Scientist: The target is tRNA-specific adenosine deaminase from Mahella, with this sequence: MSDKIDRLYKFMSEAIKEAELAAAEGEVPIGAVVAKGDEIIGRGHNQVEGLHDATAHAEMLAIRQAMAAINDWRLDGCELYTTLEPCAMCTGAMMLCRIEQLIYGAPDLKWGCAGTLYNLPRDRRFDRNIEIIAGIGEQRCEEMLKKFFENRRNDN

The starting minibinder is: EDEREEDMARALEIMEAFARKYGRSPAELIDGRPDSRFADPEPGSPDYRAYQRFRNKYEIIKLLQ

Predicted complex (target, then binder):
């Protein structure tokens, strides 16, 4: 089995752990990590409700932590793992901070900009493009979201 | 592992469904033969989404084989 494949599922599992933290906080269960080599240098999970901040997405928090950890806005050589297809804001942030690879689990039919509504990271009109691997752990990521929304409906 | 097997099985299912819905287009699209339904689809349209998902699953199969 390829070391690359083991790495993809390992880091996606870490993003899923962040999504579980979001769910435990009553947030939509979306999680992300930024990896450089074998090291996670940033983690985040959705905190839109808790921070009263519409931009407090898992990806944004993970990217901010990664930049702080290396004291640089340039994340060359880094990969971003996220449980849900990123929106326009987060794909833009990834391009600006030079994330080289995006790995995501579930598609986002409502806001997805990495293959569903648009594919901004692969749009050649931008000065930078990002390699995408879509669907790592897809079913697990989808089920976590479905469970979260079903539980909230039942709690009403 | 179970997740890898699930991802592979899902990818094959989606590619097979694509082939049934759009004919034999997967081989043509993979080999670079254009299909007018996918040559320049409107972003977010059903054809755009189907093609993007097909390409993503093709990449998963290549990765996991």
């Amino acid at each position: 089995m390829s070391d690359k494949i083991d790495r993809l599922y390992k880091f996606m599992s870490e993003a899923i752990k962040e999504a579980e933290l979001a769910a435990a906080e009553g947030e939509v269960p979306i999680g992300a990590v930024v990896a450089k080599g074998d090291e996670i240098i940033g983690r985040g999970h959705n905190q839109v409700e808790g921070l009263h901040d519409a931009t407090a997405h898992a990806e944004m928090l993970a990217i901010r932590q990664a930049m702080a950890a290396i004291n640089d806005w340039r994340l060359d050589g880094c990969e971003l793992y996220t449980t849900l297809e990123p929106c326009a804001m987060c794909t833009g942030a990834m391009m600006l901070c030079r994330i080289e690879q995006l790995i995501y689990g579930a598609p986002d039919l409502k806001w997805g900009c990495a293959g569903t509504l648009y594919n901004l990271p692969r749009d050649r009109r931008f000065d930078r493009n990002i390699e995408i691997i879509a669907g790592i752990g897809e079913q697990r990521c989808e089920e976590m979201l479905k469970k979260f929304f079903e539980n909230r409906r039942n709690d009403n | 592992e179970d997740e890898r097997e699930e991802d592979m099985a899902r990818a094959l299912e989606i590619m097979e469904a694509f082939a049934r819905k759009y004919g034999r287009s997967p081989a043509e699209l993979i080999d670079g033969r254009p299909d007018s339904r996918f040559a320049d689809p409107e972003p977010g349209s059903p054809d755009y989404r189907a093609y993007q998902r097909f390409r993503n699953k093709y990449e998963i199969i290549k990765l996991l084989q």

All structures and binding outcomes here are computed, and none has been tested experimentally.

What does Y48W+L64V, in the binder's fourth helix, do?

Colleague: The pair is predicted to bind more weakly. Binder Y48 originally rests against target Y118 and hydrogen-bonds to the backbone of N119, while binder L64 meets target I5. The edited binder cannot be placed reliably, so contacts cannot tell us which edit is responsible. The starting design remains the baseline.

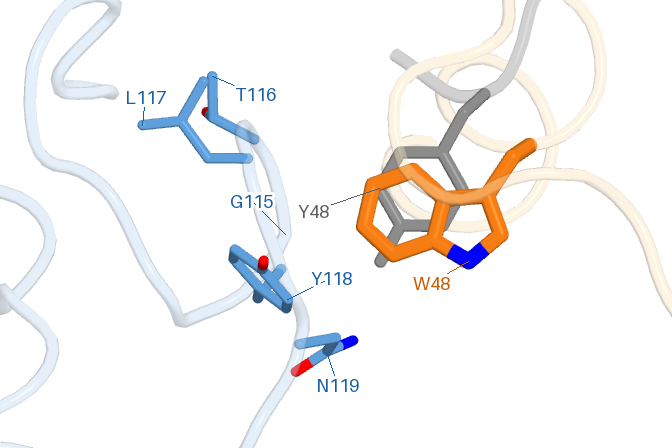
Y48W beside target G115 through N119, with the old side chain gray, the new one orange and target residues blue. Throughout, dashed lines are the polar contacts of just the one model drawn; the discussion ignores those that don't recur across predictions.

Scientist: What about D2S+E3L, where the first helix begins?

Colleague: The modelled interaction gets stronger, and both edits enter the baseline. Binder E3 lay against target Y9 and formed a salt bridge with R140. Leucine gives up the charge but touches target Y9, I16, G137 and R140, suggesting that this patch suits a hydrophobic side chain. Binder S2 only grazes target R140, whose salt bridge passes to binder E6.

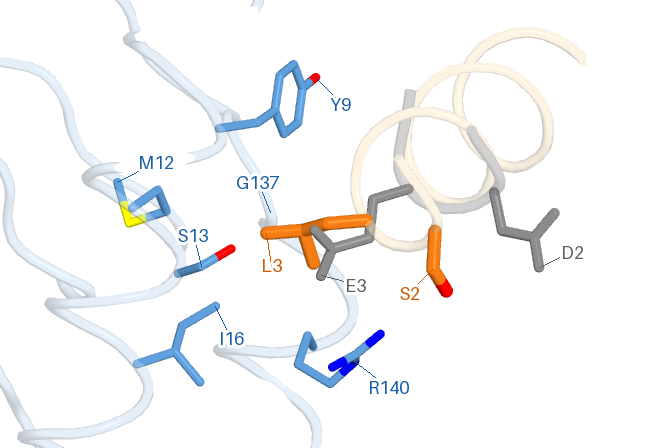
E3L and D2S with target Y9, I16, G137 and R140.

Scientist: And R49A+K57M in the fourth helix?

Colleague: That is computed to be unfavorable and is dropped. Binder position 49 has no stable contact before or after. Binder K57 trades its salt bridge with target E138 for a methionine contact with G135, probably a poor exchange beside an acidic residue.

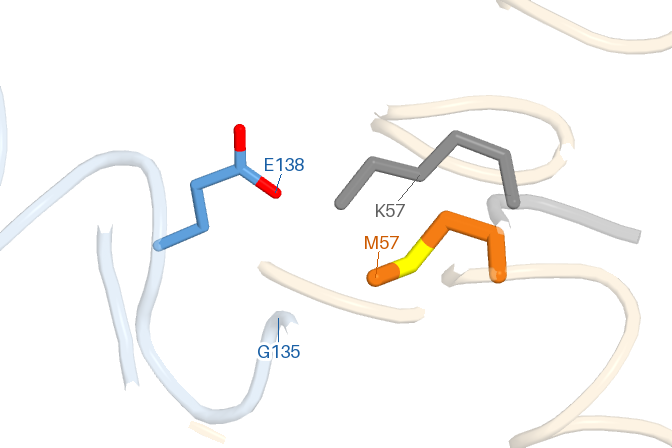
K57M near target G135 and E138.

Scientist: How does R10Q+L63M fare?

Colleague: Predicted binding is about the same, so the baseline stands. In the binder's first helix, glutamine touches target Q139 as arginine did. In the fourth, methionine keeps leucine's contact with target I5 and also reaches L8, preserving the nonpolar character there.

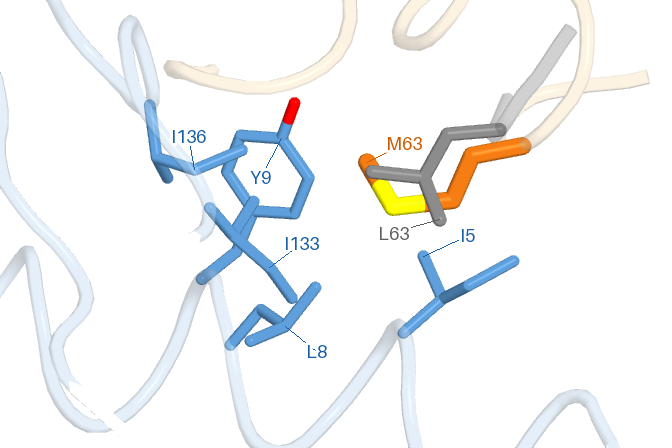
L63M among target I5, L8, Y9, I133 and I136.

Scientist: What happens with L63A+L64A, near the binder's C-terminus?

Colleague: This version is predicted to bind more weakly, and the leucines stay. Binder L63 and L64 sat against target I5 and Y9, respectively. Binder A63 still reaches I5, but A64 only brushes it. Alanine is probably too short to cover this hydrophobic face of the target helix.

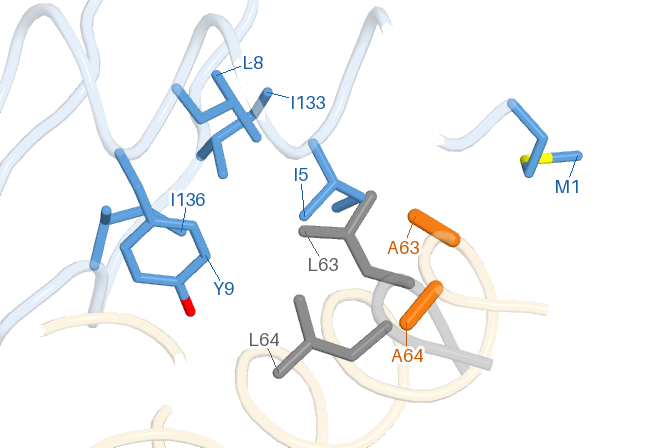
L63A and L64A facing target I5, L8 and Y9.

Scientist: What comes of L3W+P41A?

Colleague: It is predicted to bind more tightly and becomes the baseline. Binder W3 keeps leucine's contacts with target Y9, I16 and R140, and exchanges G137 for S13. Nearby, binder D7 gains a hydrogen bond to the backbone of target E138, and binder R10 a salt bridge with its side chain. Binder loop position 41 stays out of contact, so the broad indole ring is the likelier cause, though the edits aren't separated.

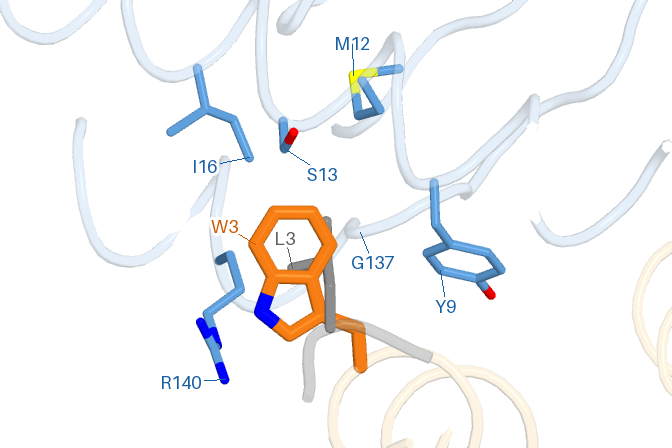
L3W with target Y9, M12, S13, I16 and R140.

Scientist: And E1Y+K57R on that baseline?

Colleague: The modelled interaction gets much weaker, so neither is kept. Binder E1 sat near the like-charged target D6, and tyrosine finds no lasting partner. Binder R57 retains the salt bridge to target E138 and adds contact with A134, but binder R53 loses its bridge to E138, as does binder E59 to target R122. The bulkier arginine may disturb neighboring charge pairs, although the tyrosine could contribute.

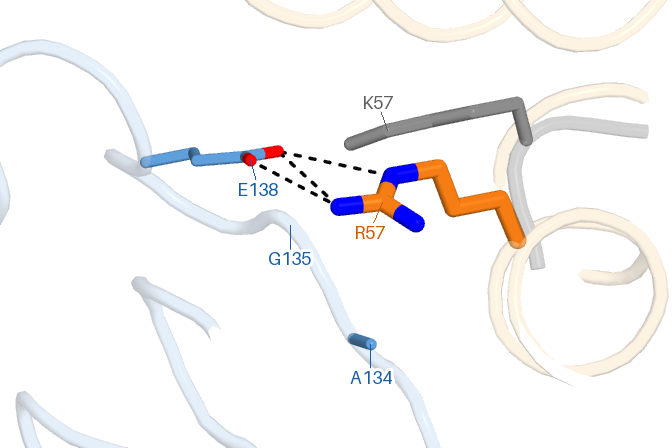
K57R beside target A134, G135 and E138.

Scientist: What does D7E+L63A give?

Colleague: It is computed to be strongly unfavorable and is discarded, with no dependable bound arrangement. Binder D7 nestled against target Y9 and I136, hydrogen-bonding to Y9 and the backbone of G137 and E138, while binder L63 covered target I5 and L8. L63A still allowed a defined complex earlier, which hints that glutamate's extra carbon spoils aspartate's close fit.

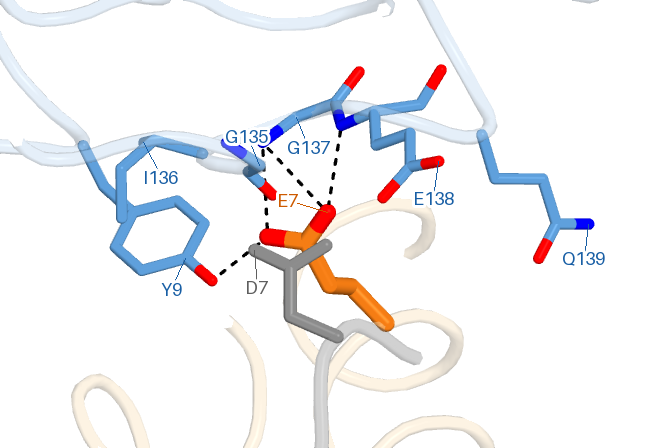
D7E with target Y9 and G135 through Q139.

Scientist: How about R10H+G44W?

Colleague: Predicted binding is far weaker, and the baseline holds. Binder R10 loses its salt bridges to target E138 and E142, with histidine hydrogen-bonding to Q139 instead. In the binder loop, G44 made a backbone hydrogen bond with target L117 that tryptophan lacks. Glycine may permit a loop shape that larger residues resist, but either edit could be costly.

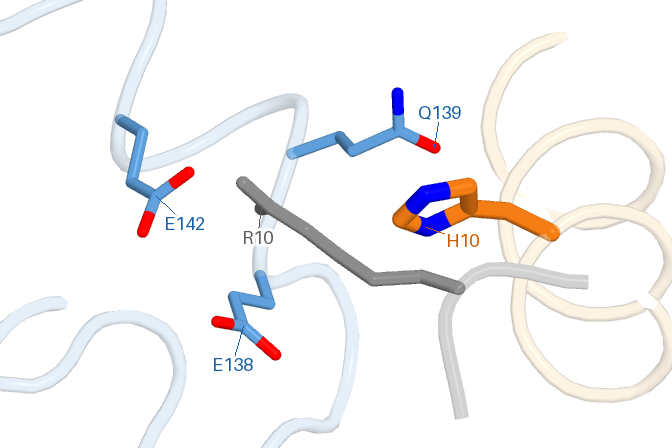
R10H near target E138, Q139 and E142.

Scientist: What is the result of E1Y+R49Y?

Colleague: The modelled interaction weakens, so both are left out. Binder Y49 keeps arginine's contact with target T116 and adds L109, while binder Y1 again has no stable partner. These contacts don't explain the decline.

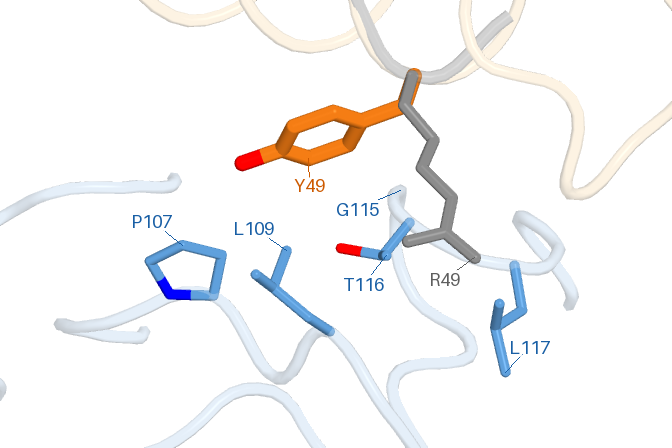
R49Y beside target P107, L109 and T116.

Scientist: And E1I+L64F, at opposite ends of the binder?

Colleague: Computed binding is essentially unchanged, as is the baseline. Binder I1 removes the like-charge pairing with target D6 and just skims R140. Binder F64 covers target I5 and Y9 as leucine did, so that site seems to accept another large hydrophobic residue.

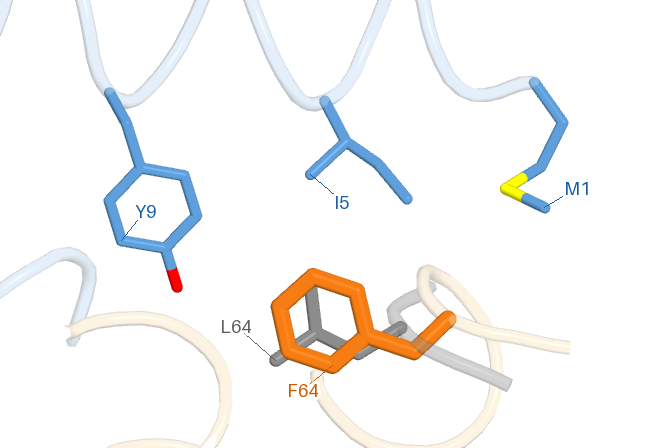
L64F with target M1, I5 and Y9.

Scientist: What follows from W3F+N56R?

Colleague: The design is predicted to bind much more weakly and is set aside. Binder F3 retains tryptophan's partners and adds target G137. Binder N56 touched target A134, and arginine extends to P107 and G135 and pairs with E138. Meanwhile, binder D7 and R10 each lose contact there, D7 its backbone hydrogen bond and R10 its packing. Crowding around target E138 or the smaller ring could be responsible.

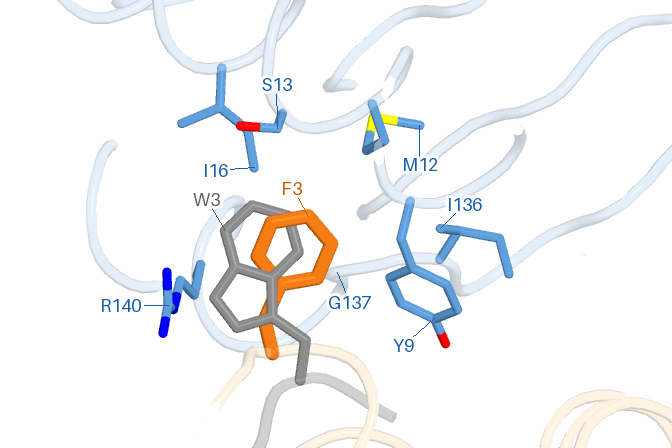
W3F among target Y9, S13, I16, G137 and R140.

Scientist: What about R10W+Y48F?

Colleague: The modelled interaction stays about level, and neither edit is adopted. Binder W10 lies against target E138 and Q139 without arginine's salt bridges. Binder F48, lacking the hydroxyl, loses the hydrogen bond to target N119 and touches T116. Those polar contacts appear replaceable, so lost salt bridges alone may not explain the R10H+G44W result.

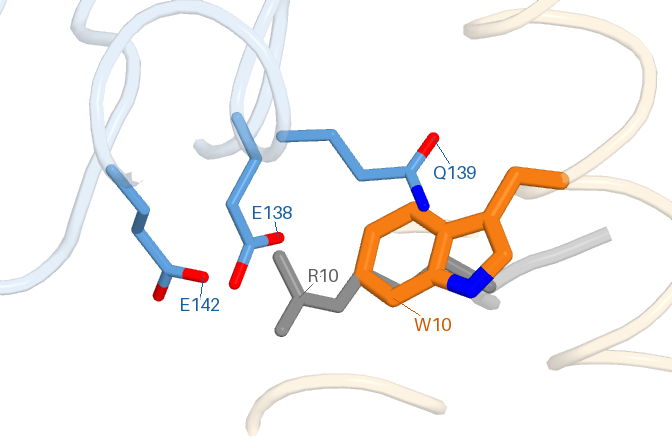
R10W beside target E138, Q139 and E142.

Scientist: How does R4Y+E6L, in the first helix, turn out?

Colleague: It is computed to be highly unfavorable and goes no further. Binder Y4 meets target I5 and Y9 as arginine did. Binder L6 loses glutamate's salt bridge with target R140 and scarcely reaches Q139. That bridge also vanished in the previous trial without a net penalty, so other changes may matter, such as binder L63 and L64 losing contact with target I5 and Y9, respectively.

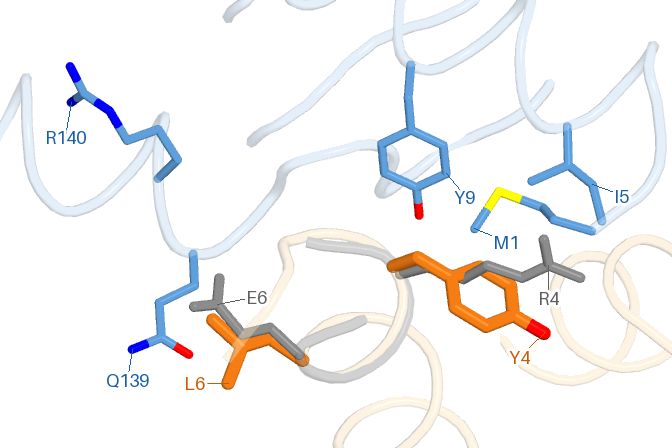
R4Y and E6L with target I5, Y9, Q139 and R140.

Scientist: And P43M+R53L?

Colleague: Much weaker binding is predicted, leaving the baseline in place. In the binder loop, methionine touches target Y118 just as proline did. In the fourth helix, binder R53 had a salt bridge with target E138, whereas leucine makes no lasting contact. The missing charge pair is the more evident suspect.

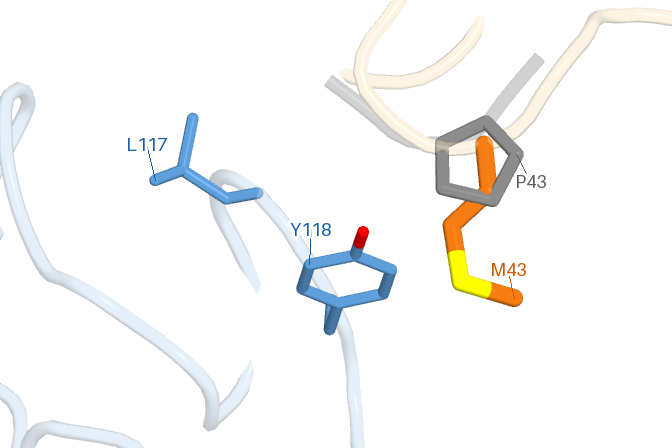
P43M next to target L117 and Y118.

Scientist: What does D7M+R53L do?

Colleague: Again the modelled interaction gets far weaker, and the pair is rejected. Binder R53's bridge is gone, and binder M7 keeps only the contact with target I136. Methionine cannot reproduce aspartate's hydrogen bonds to target Y9 and the G137 and E138 backbone, though its cost can't be separated from that of R53L.

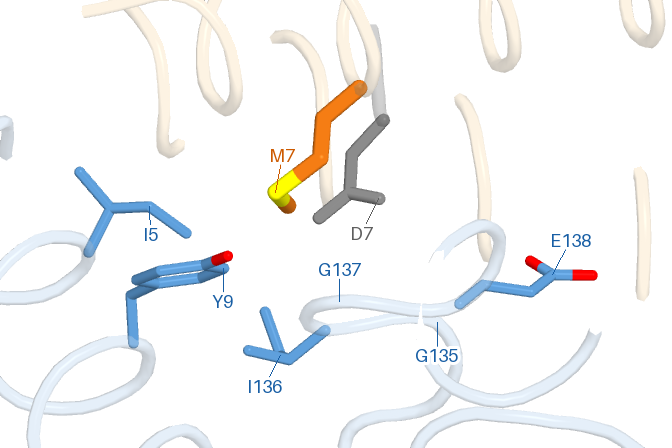
D7M with target Y9, I136, G137 and E138.

Scientist: What about S2D+Q65E, near the binder's termini?

Colleague: They are computed to be neutral and aren't carried forward. Binder S2's hydrogen bond to target R140 disappears with aspartate, and binder position 65 has no steady partner either way. That hydrogen bond therefore seems dispensable.

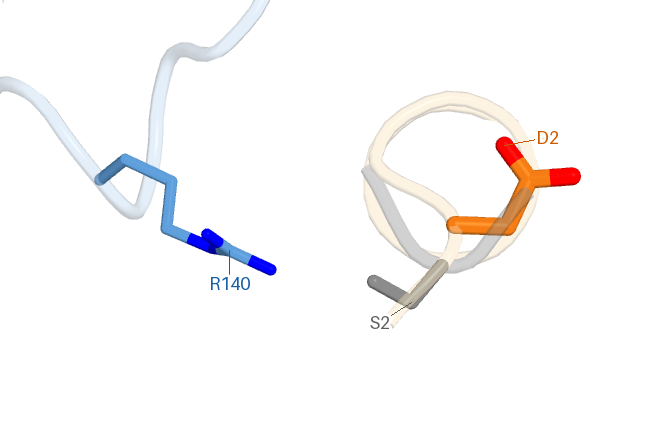
S2D near target R140.

Scientist: How does E1A+R53S compare?

Colleague: It is predicted to bind far more weakly than the baseline, which stays. Binder A1 sheds the charge near target D6 and only brushes R140. Binder S53 grazes target G115 and cannot replace the salt bridge to E138. Every trial removing R53 shows a large predicted loss, whatever the accompanying edit, which suggests this arginine matters.

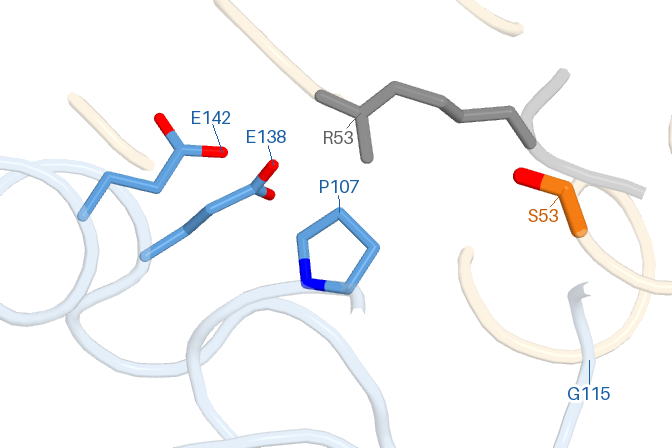
R53S with target P107, G115, E138 and E142.

Scientist: And Y48W+E59K, in the fourth helix?

Colleague: This pair is computed to be favorable and joins the baseline. Binder W48 exchanges tyrosine's hydrogen bond to the target N119 backbone for broad contact along the loop from G115 to N119. Binder K59 gives up glutamate's salt bridge with target R122, instead hydrogen-bonding to the I132 backbone and lying against I133. Y48W was also in the first trial, so its value may depend on its surroundings, or the partner edits may drive both outcomes.

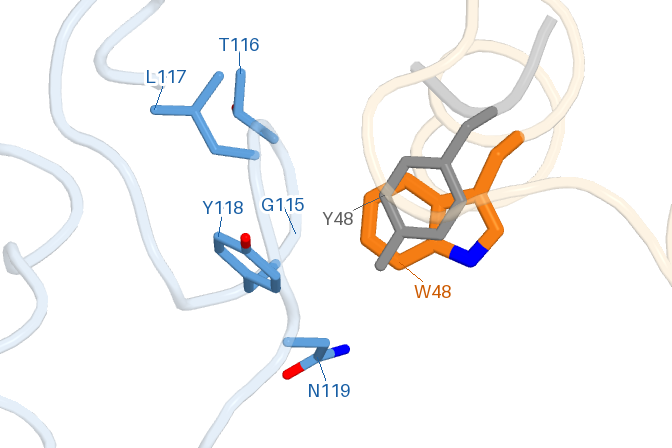
Y48W alongside target G115, T116, L117, Y118 and N119.

Scientist: Which design is best overall?

Colleague: The current baseline, which carries D2S+E3W+P41A+Y48W+E59K relative to the start. It is predicted to bind much more tightly than the starting design, with a confidently modelled interface. Its sequence is: ESWREEDMARALEIMEAFARKYGRSPAELIDGRPDSRFADAEPGSPDWRAYQRFRNKYKIIKLLQ

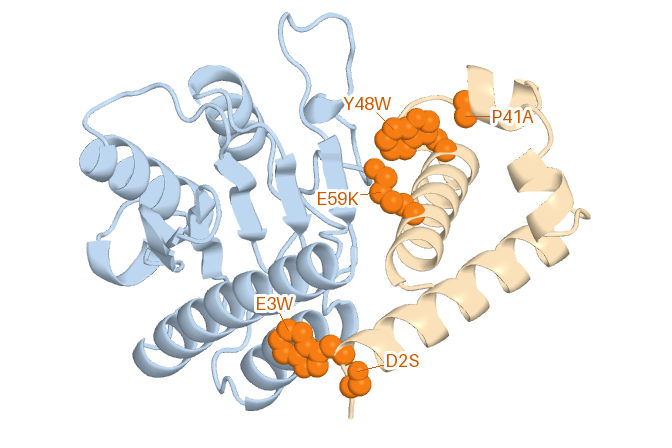
The whole final complex, with the target pale blue, the binder pale orange and side chains that differ from the start as orange spheres.

Scientist: So what does this target want from a binder?

Colleague: The predictions favor large hydrophobic side chains around a polar center. Tryptophan at binder position 3 covers target Y9, M12, S13 and I16. Another at 48, together with binder K59, engages the target's G115 to N119 loop and the strand at I132 and I133. Binder positions 63 and 64 suit leucine against the target helix around I5, with methionine at 63 or phenylalanine at 64 tolerated.

At the center, the models favor a short aspartate at binder position 7 to hydrogen-bond with target Y9 and the G137 and E138 backbone, and binder R53 and K57 to pair with target E138. They argue against replacing those binder residues, even conservatively, or shrinking the C-terminal leucines. Binder R4, E6, G44 and N56 also look safer unchanged, although paired edits leave each residue's share uncertain. An added contact alone does not promise tighter predicted binding, especially when existing contacts around target E138 give way.